The target was the PEP-CTERM sorting domain-containing protein from a Phycisphaerales bacterium.

Target sequence: MRIVLAAAAAATMTSAGLAGTGPTVWSGYDYSFSKSAFGSEQDQITDNVAITRGNVAGIFNAVSETSYSSNFSPAGTVWAFGHAADWASLTFDDWQTTVGSNPPSSVGQDMVMWLQTDGIVLDVRFTEWGPGPSNGGSFSYVRATPTPGGAAVLGLAGLGVMRRRRR

Starting minibinder: DEQREEYKELLRIMAQLYEQQGEQQGDQQFQQVLQQYKGSNPDYADIKNADDFVAFLNKQGFFKDPDFPISDYMPPSFLKNW

Backbone model:
């Protein structure tokens, strides 16, 4: 893998090197969120986006909304099926259109949420969706966080020497 | 009983409004429907919208009542799409 072997690590071609041409990418599924039936839990992802749901309808952005938006997406978000790293090849739409007006069908499928104000794309995978009023708007997902490099960094010295591998 | 038949009818109205108009406009119209019932049922006094109504029904055990299975009042399309 080119990335893992990067003596080009010097490049530190961080998000800053890509500014102006694309969003910051958060990859992985290391954060779990659940909204309980009839609960009010919210996932504050950034200062601009907090994902939640009422007791019946779809998800919305609690930072600026009090219920599922008539625009069919949490305010400031667009969605696609796929992986955040592939954002340039994906077609994004409002959340409801993306899931085909069938949120339960998205459970277990890899999706991407684009936070338009923040300029962030992140991996999301729903793990539960409670349909109808008797399930009180329950849902769960796993998503990426902004600390992707910590666990994935490899190949620093690049030398077949054993010294550092002893951690 | 007549009170739980009313709950069932209100849920049917909610589902119809949501499917026809989406949650935001459907809930606004559902709030107006609820106002028509508040004069005859003091239990609805603090219920402002569909989310409150559904939470109220949950506290009443309505969704666990075997005499009112959800298939009697929720269309399959609503359960698939919401």
């Amino acid at each position: 893998m080119r990335i893992v072997l990067a003596a080009a690590a010097a490049a530190t071609m961080t998000s800053a090197g890509l500014a102006g041409t694309g969003p910051t990418v958060w990859s992985g599924y290391d954060y779990s969120f659940s909204k309980s039936a009839f609960g009010s839990e919210q996932d504050q992802i950034t200062d601009n986006v907090a994902i939640t749901r009422g007791n019946v309808a779809g998800i919305f952005n609690a930072v600026s909304e009090t219920s599922y938006s008539s625009n069919f997406s949490p305010a400031g978000t667009v969605w696609a099926f796929g992986h955040a790293a592939d954002w340039a090849s994906l077609t994004f739409d409002d959340w409801q259109t993306t899931v085909g007006s069938n949120p339960p069908s998205s459970v277990g499928q890899d999706m991407v949420m684009w936070l338009q104000t923040d300029g962030i794309v992140l991996d999301v995978r729903f793990t539960e969706w409670g349909p109808g009023p008797s399930n009180g708007g329950s849902f769960s997902y796993v998503r990426a966080t902004p600390t992707p490099g910590g666990a994935a960094v490899l190949g620093l010295a690049g030398l077949g020497v054993m010294r550092r591998r002893r951690r | 009983d007549e009170q739980r038949e009313e709950y069932k009818e209100l849920l049917r109205i909610m589902a119809q409004l949501y499917e026809q108009q989406g949650e935001q406009q459907g809930d606004q119209q559902f709030q107006q429907v609820l106002q028509q019932y508040k004069g005859s049922n003091p239990d609805y006094a603090d219920i402002k919208n569909a989310d409150d109504f559904v939470a109220f029904l949950n506290k009443q055990g309505f969704f666990k009542d075997p005499d009112f299975p959800i298939s009697d009042y929720m269309p399959p399309s609503f359960l698939k799409n919401w």

All structures and binding changes described here were computed predictions rather than measurements.

## Design 1: D51G+M74E

With D51G+M74E, predicted binding went down sharply. In the starting binder, Asp51 in helix 3 lay against target Gly54 and Asn55 and hydrogen-bonded with the latter, while loop residue Met74 touched target Pro133. The variant could not be placed reliably on the target. Glycine may have loosened the helix, or glutamate may have suited the nonpolar proline poorly, but the effects were not separated. The starting sequence remained the working design.

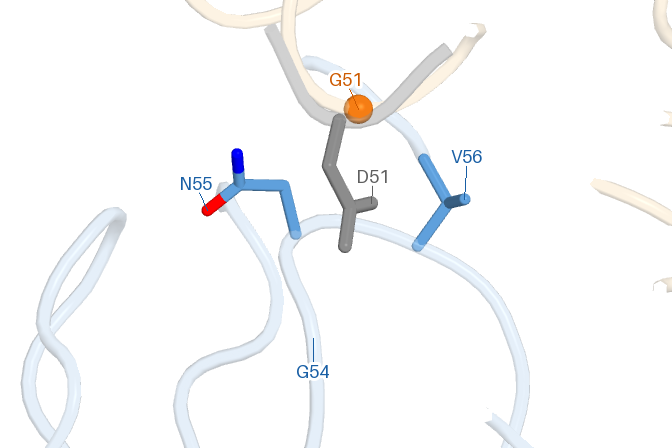
D51G near target Gly54, Asn55 and Val56, with the old side chain in gray, the new one in orange and target residues in blue. Dashes in these pictures mark polar contacts in a single prediction; some don't hold up in repeat predictions, and the text doesn't count them.

## Design 2: E23Y

The E23Y variant was predicted to bind more avidly than the working design. Binder Glu23, in helix 2, had rested on target Ala57 and Tyr68 and hydrogen-bonded to the Tyr68 backbone. Tyrosine kept both neighbors without that bond, and binder Asp51 gained a hydrogen bond to the backbone of target Val56. An aromatic ring probably suited this largely nonpolar patch better than a carboxylate did. E23Y was carried forward.

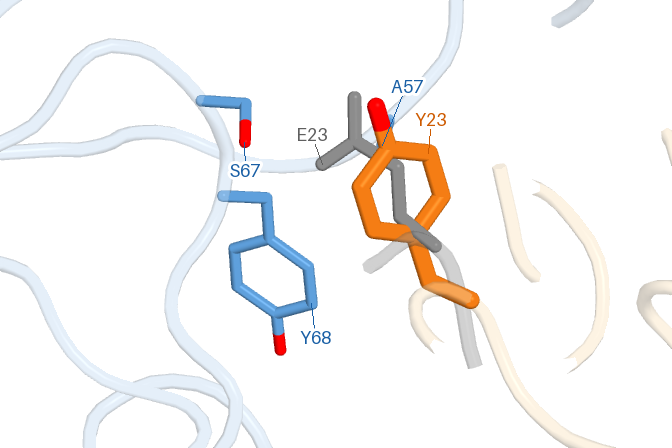
E23Y beside target Ala57, Ser67 and Tyr68.

## Design 3: Y18F+Q24E

The Y18F+Q24E variant bound more tightly than the working design in the prediction. In binder helix 1, Tyr18 had only grazed target Val56, whereas phenylalanine settled against it. In helix 2, Gln24 had touched target Ser70, and glutamate added a hydrogen bond to it. Elsewhere, binder Asp51 lost its bond to target Val56, and binder Trp82 left target Tyr68. Closer nonpolar packing or a good acceptor for the serine hydroxyl could each have helped. Both swaps were kept.

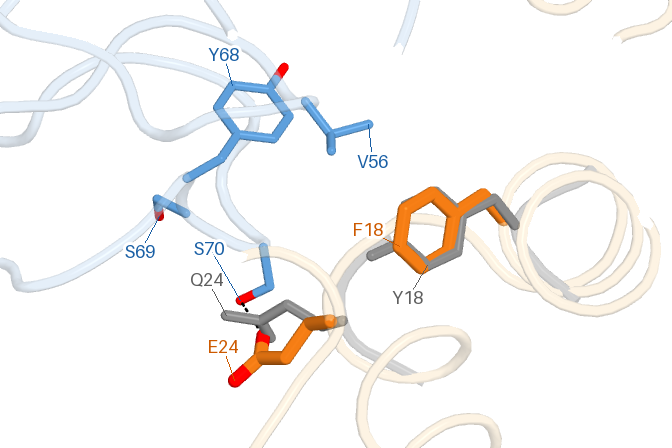
Y18F+Q24E with target Val56, Tyr68, Ser69 and Ser70.

## Design 4: D51N

In the D51N variant, predicted recognition of the target was poorer than in the working design. Asparagine preserved the hydrogen bonds with target Asn55 and added another, but lost touch with target Gly54. Binder Phe18 and Val54 also came away from target Val56, and binder Leu11 from target Pro133. The extra bond apparently did not make up for the lost packing, and the swap was dropped.

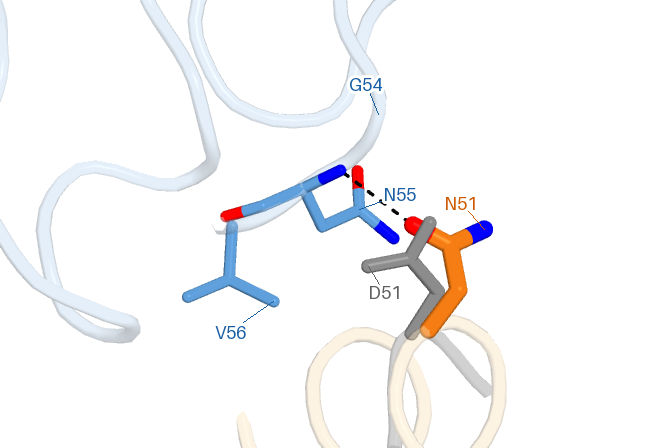
D51N next to target Gly54, Asn55 and Val56.

## Design 5: N58E+F63W+F78S+K80N

With N58E+F63W+F78S+K80N, computed binding fell steeply. Binder Asn58 in helix 3 and Phe63 in the following loop had shared target Phe38, with Phe63 also covering target Pro133 and Ser134. In binder helix 4, Phe78 had met target Val56 and Pro133, and Lys80 had met target Asn102. No dependable arrangement emerged for the variant. Tryptophan may have crowded its site, or serine may have removed needed nonpolar surface, but no single swap could be blamed. None was kept.

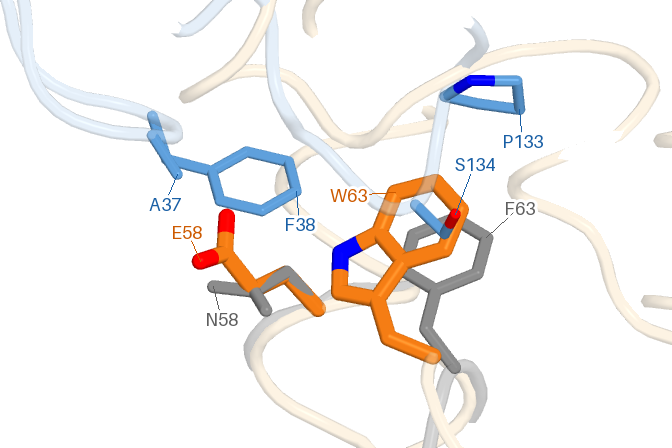
N58E+F63W laid onto the earlier design's pose, near target Ala37, Phe38, Pro133 and Ser134.

## Design 6: Y23N

The Y23N variant was expected to bind far less avidly than the working design. Asparagine still reached target Ala57 and Tyr68, and binder Trp82 even gained contact with target Gly58 and Tyr68 and a backbone hydrogen bond with target Gly132. The contacts therefore did not explain the drop, although a small polar amide plausibly covered this patch less well than a ring. The binder retained Tyr23.

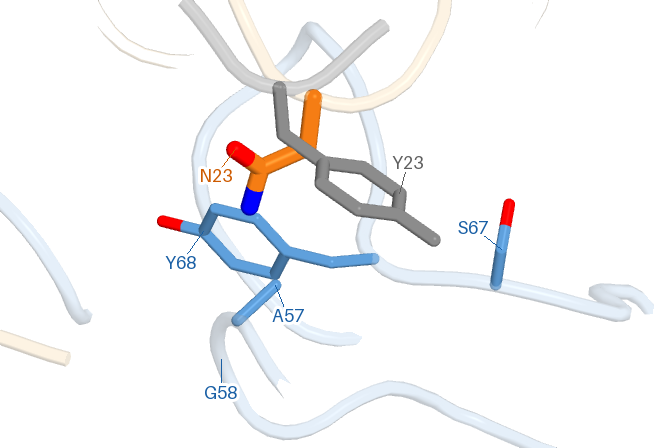
Y23N beside target Ala57, Gly58, Ser67 and Tyr68.

## Design 7: D51N+A55G

As modelled, the D51N+A55G variant bound less tightly than the working design. Binder Asn51 held the hydrogen bonds with target Asn55 but no longer touched target Gly54, and binder Val54 again lost target Val56. Binder position 55, also in helix 3, only brushed target Phe38 and Asn55, whether as alanine or glycine. The result resembled that of D51N alone, and the pair was set aside.

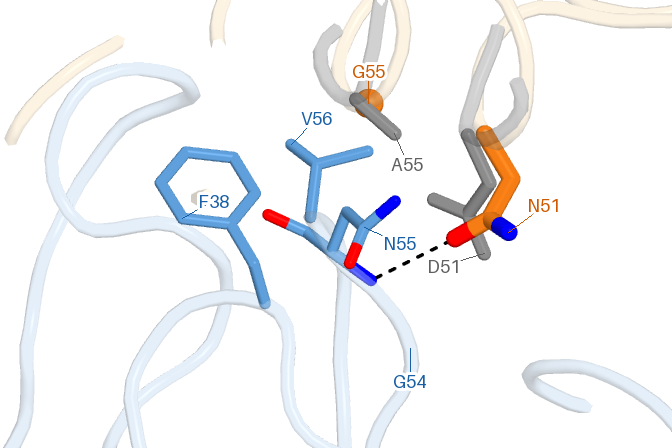
D51N+A55G with target Phe38, Gly54, Asn55 and Val56.

## Design 8: K8R+D51N

In the K8R+D51N variant, computed recognition was weaker than in the working design. Neither lysine nor arginine at binder position 8, in helix 1, made lasting contact with the target. Binder Asn51 added a hydrogen bond to target Asn55 while leaving target Gly54, and binder Trp82 picked up target Tyr68. Once more, binder Val54 separated from target Val56, which suggested that D51N was the cause. The working design was unchanged.

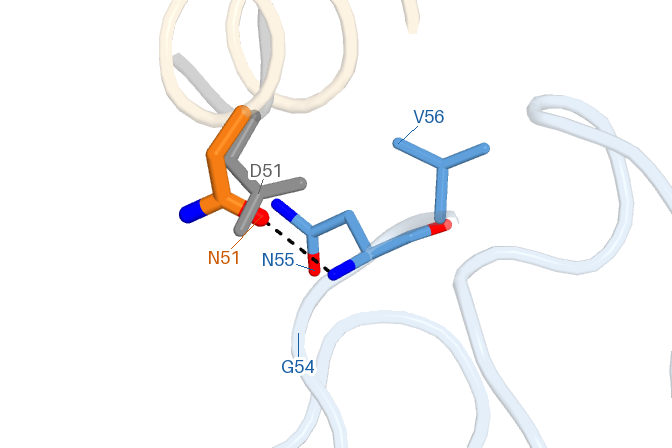
The D51N swap near target Gly54, Asn55 and Val56.

## Design 9: D51E

With D51E, predicted binding went down. Glutamate preserved the negative charge and the contacts with target Gly54 and Asn55, and it added a hydrogen bond to Asn55. Even so, binder Val54 lost target Val56, as it had with asparagine. Charge alone thus seemed insufficient, and the exact geometry of aspartate may have seated helix 3 better. Asp51 stayed in the working design.

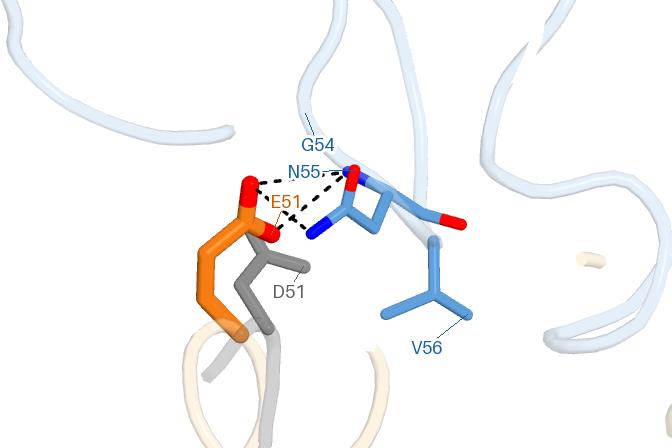
D51E alongside target Gly54, Asn55 and Val56.

## Design 10: E24K+D51Y+A55E+M74Q

The E24K+D51Y+A55E+M74Q variant was predicted to bind much less avidly than the working design. The binder sat differently on the target. Its residue 24 left target Ser70 for Phe72, a salt bridge with Asp94 and a hydrogen bond to Thr97. Binder residue 51 left target Gly54 and Asn55 for Ala57, Tyr68, Phe72 and a hydrogen bond to Gln96. Binder Glu55 met target Val56, while binder Gln74 lacked methionine's contact with target Pro133.

The charge reversal or the bulky tyrosine may have disfavored the original arrangement, and the new contacts apparently did not compensate. All four swaps were discarded.

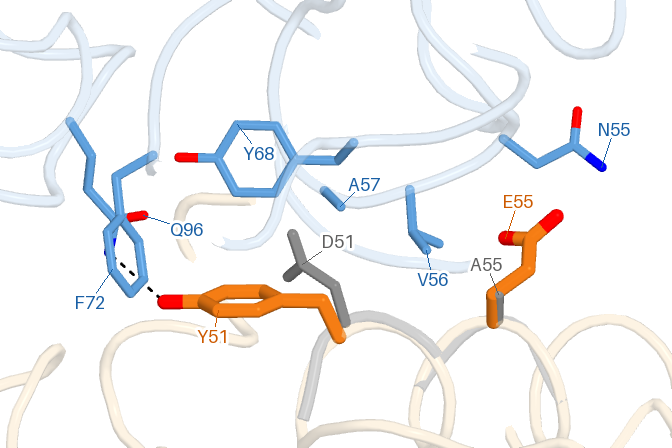
D51Y+A55E with the old binder laid onto the new pose, showing target Asn55, Val56, Ala57, Tyr68, Phe72 and Gln96.

## Design 11: D51N+A55G+P76G+L79F

The D51N+A55G+P76G+L79F variant was modelled as binding more tightly than the working design. In binder helix 4, Leu79 had only skimmed target Pro104, Pro131 and Gly132. Phenylalanine nestled against target Val56, Gly132 and Pro133 and formed a backbone-to-backbone hydrogen bond with Gly132. Binder Asn81 gained target Asn102, Pro104 and a hydrogen bond to the Ser101 backbone. In exchange, binder Phe18 and Phe78 left target Val56, and binder Lys80 left target Asn102.

Binder Asn51 and Gly55 behaved as in design 7, and loop position 76 had no stable contact before or after. Because D51N+A55G alone had lowered predicted binding, the gain appeared to depend on P76G, L79F or both. The ring's new packing was the most direct explanation, though glycine may have freed the loop to reposition helix 4. All four swaps were carried forward.

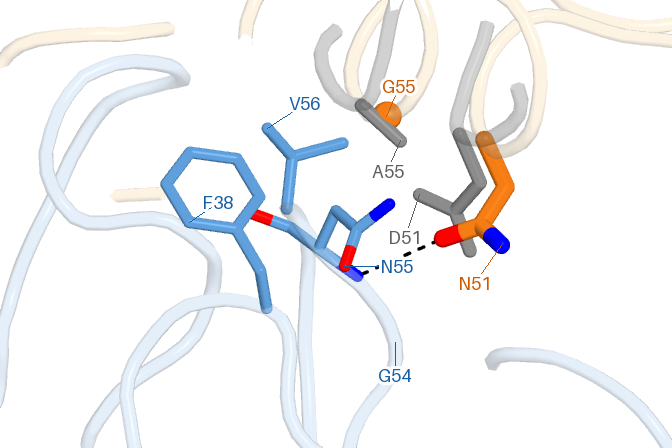
The D51N+A55G swaps near target Phe38, Gly54, Asn55 and Val56.

## Design 12: N51I+V54W+N81Q+W82H

In the N51I+V54W+N81Q+W82H variant, predicted recognition was far poorer than in the working design. Binder Asn51 had hydrogen-bonded with target Asn55, and binder Val54 had fitted against target Asn55, Val56 and Pro133. Binder Asn81 had bonded to target Ser101 and Trp129. Binder Trp82 had lain among target Ala57, Gly58, Tyr68, Trp95, Gln96, Ser101 and Pro103, its backbone bonding to target Arg53 and Ala57.

The variant's placement was too uncertain to assign new contacts. Crowding at position 54 and an underfilled site at 82 were plausible causes, though neither was isolated. The swaps were dropped.

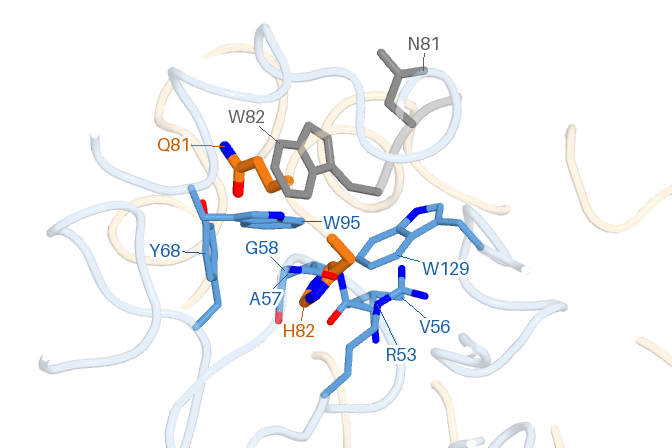
N81Q+W82H laid onto the earlier design's pose, among target Arg53, Val56, Ala57, Gly58, Tyr68, Trp95 and Trp129.

## Design 13: E24Q+G55A+F63T+F79V

With E24Q+G55A+F63T+F79V, computed binding dropped heavily, and no trustworthy complex emerged. Binder Glu24 had hydrogen-bonded to target Ser70, while binder Gly55 had hardly reached the target, and both reverted to their starting residues. The other swaps removed the binder rings that had covered target Phe38, Pro133 and Ser134 from position 63, and target Val56, Gly132 and Pro133 from position 79. Short branched side chains probably could not span that surface, although the combination left the cause open. None was adopted.

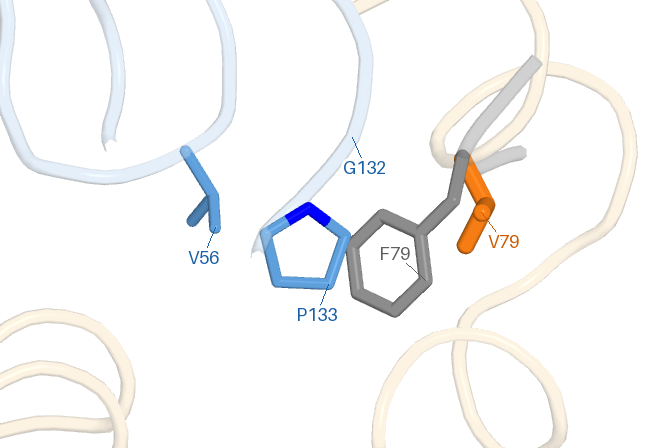
F79V near target Val56, Gly132 and Pro133.

## Design 14: M74I

The M74I variant was expected to bind about as well as the working design. Binder Met74 had by then been resting on target Gly132, and isoleucine made no persistent contact. This loop contact therefore seemed to contribute little. Methionine was retained.

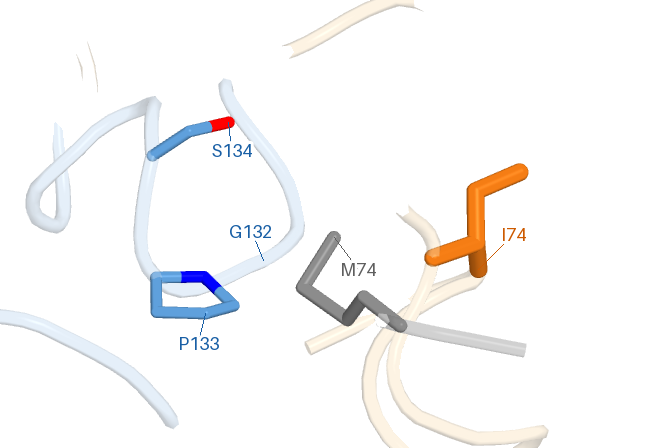
M74I near target Gly132, Pro133 and Ser134.

## Design 15: F78L

The F78L variant bound far less tightly than the working design in the prediction. Binder Phe78 had leaned on target Ala57, whereas leucine found no regular partner. Binder Phe79 also lost its packing against target Gly132, and binder Asn81 lost target Asn102 and the bond to target Ser101. The ring may have held helix 4 in place for its neighbors in a way that a smaller aliphatic side chain could not. The swap was not kept.

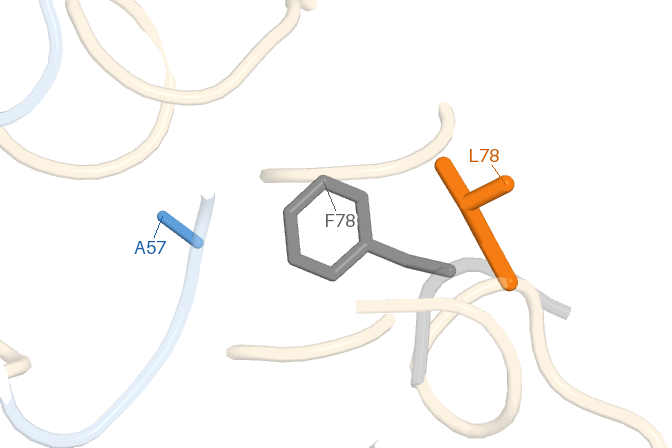
F78L beside target Ala57.

## The final design and what the target favored

Design 11 was the best overall, with a confidently modelled interface and far better predicted binding than the start. It carried Y18F+E23Y+Q24E+D51N+A55G+P76G+L79F.

Final sequence: DEQREEYKELLRIMAQLFEQQGYEQGDQQFQQVLQQYKGSNPDYADIKNANDFVGFLNKQGFFKDPDFPISDYMPGSFFKNW

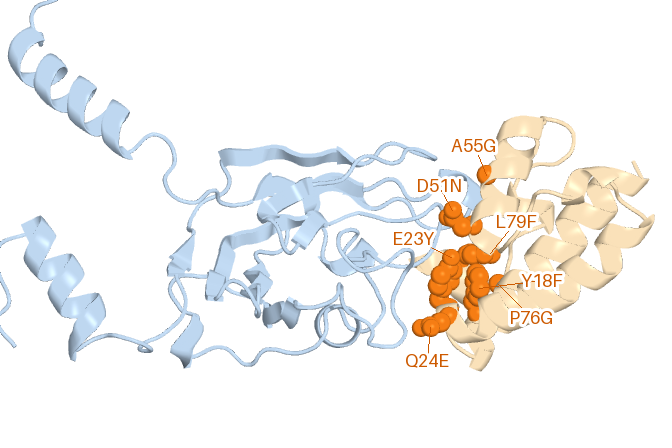
The whole final complex, with the target in pale blue, the binder in pale orange and side chains that differ from the start as orange spheres.

The predictions favored aromatic side chains over the target's nonpolar patches. Single swaps supported binder Tyr23 on target Ala57 and Tyr68, and binder Phe78 on target Ala57. Contacts and combined swaps pointed less directly to binder Phe79 between target Val56 and Pro133, binder Phe63 on target Phe38 and Pro133, and binder Trp82 near target Tyr68 and Trp95. A compact binder Val54 sat against target Val56 and Pro133.

Around these rings, the favored designs placed hydrogen-bonding residues: binder Glu24 at target Ser70, binder Asn81 at target Ser101, and a short polar residue 51 at target Asn55. Aspartate outperformed asparagine and glutamate there as single swaps, and asparagine was carried forward only in the design containing P76G+L79F. Binder position 74 tolerated isoleucine.

The predictions argued against shrinking the interface rings and against trading nonpolar packing for an extra hydrogen bond. Glycine, tyrosine or isoleucine at binder position 51 also looked unfavorable, although each was tried only alongside other swaps.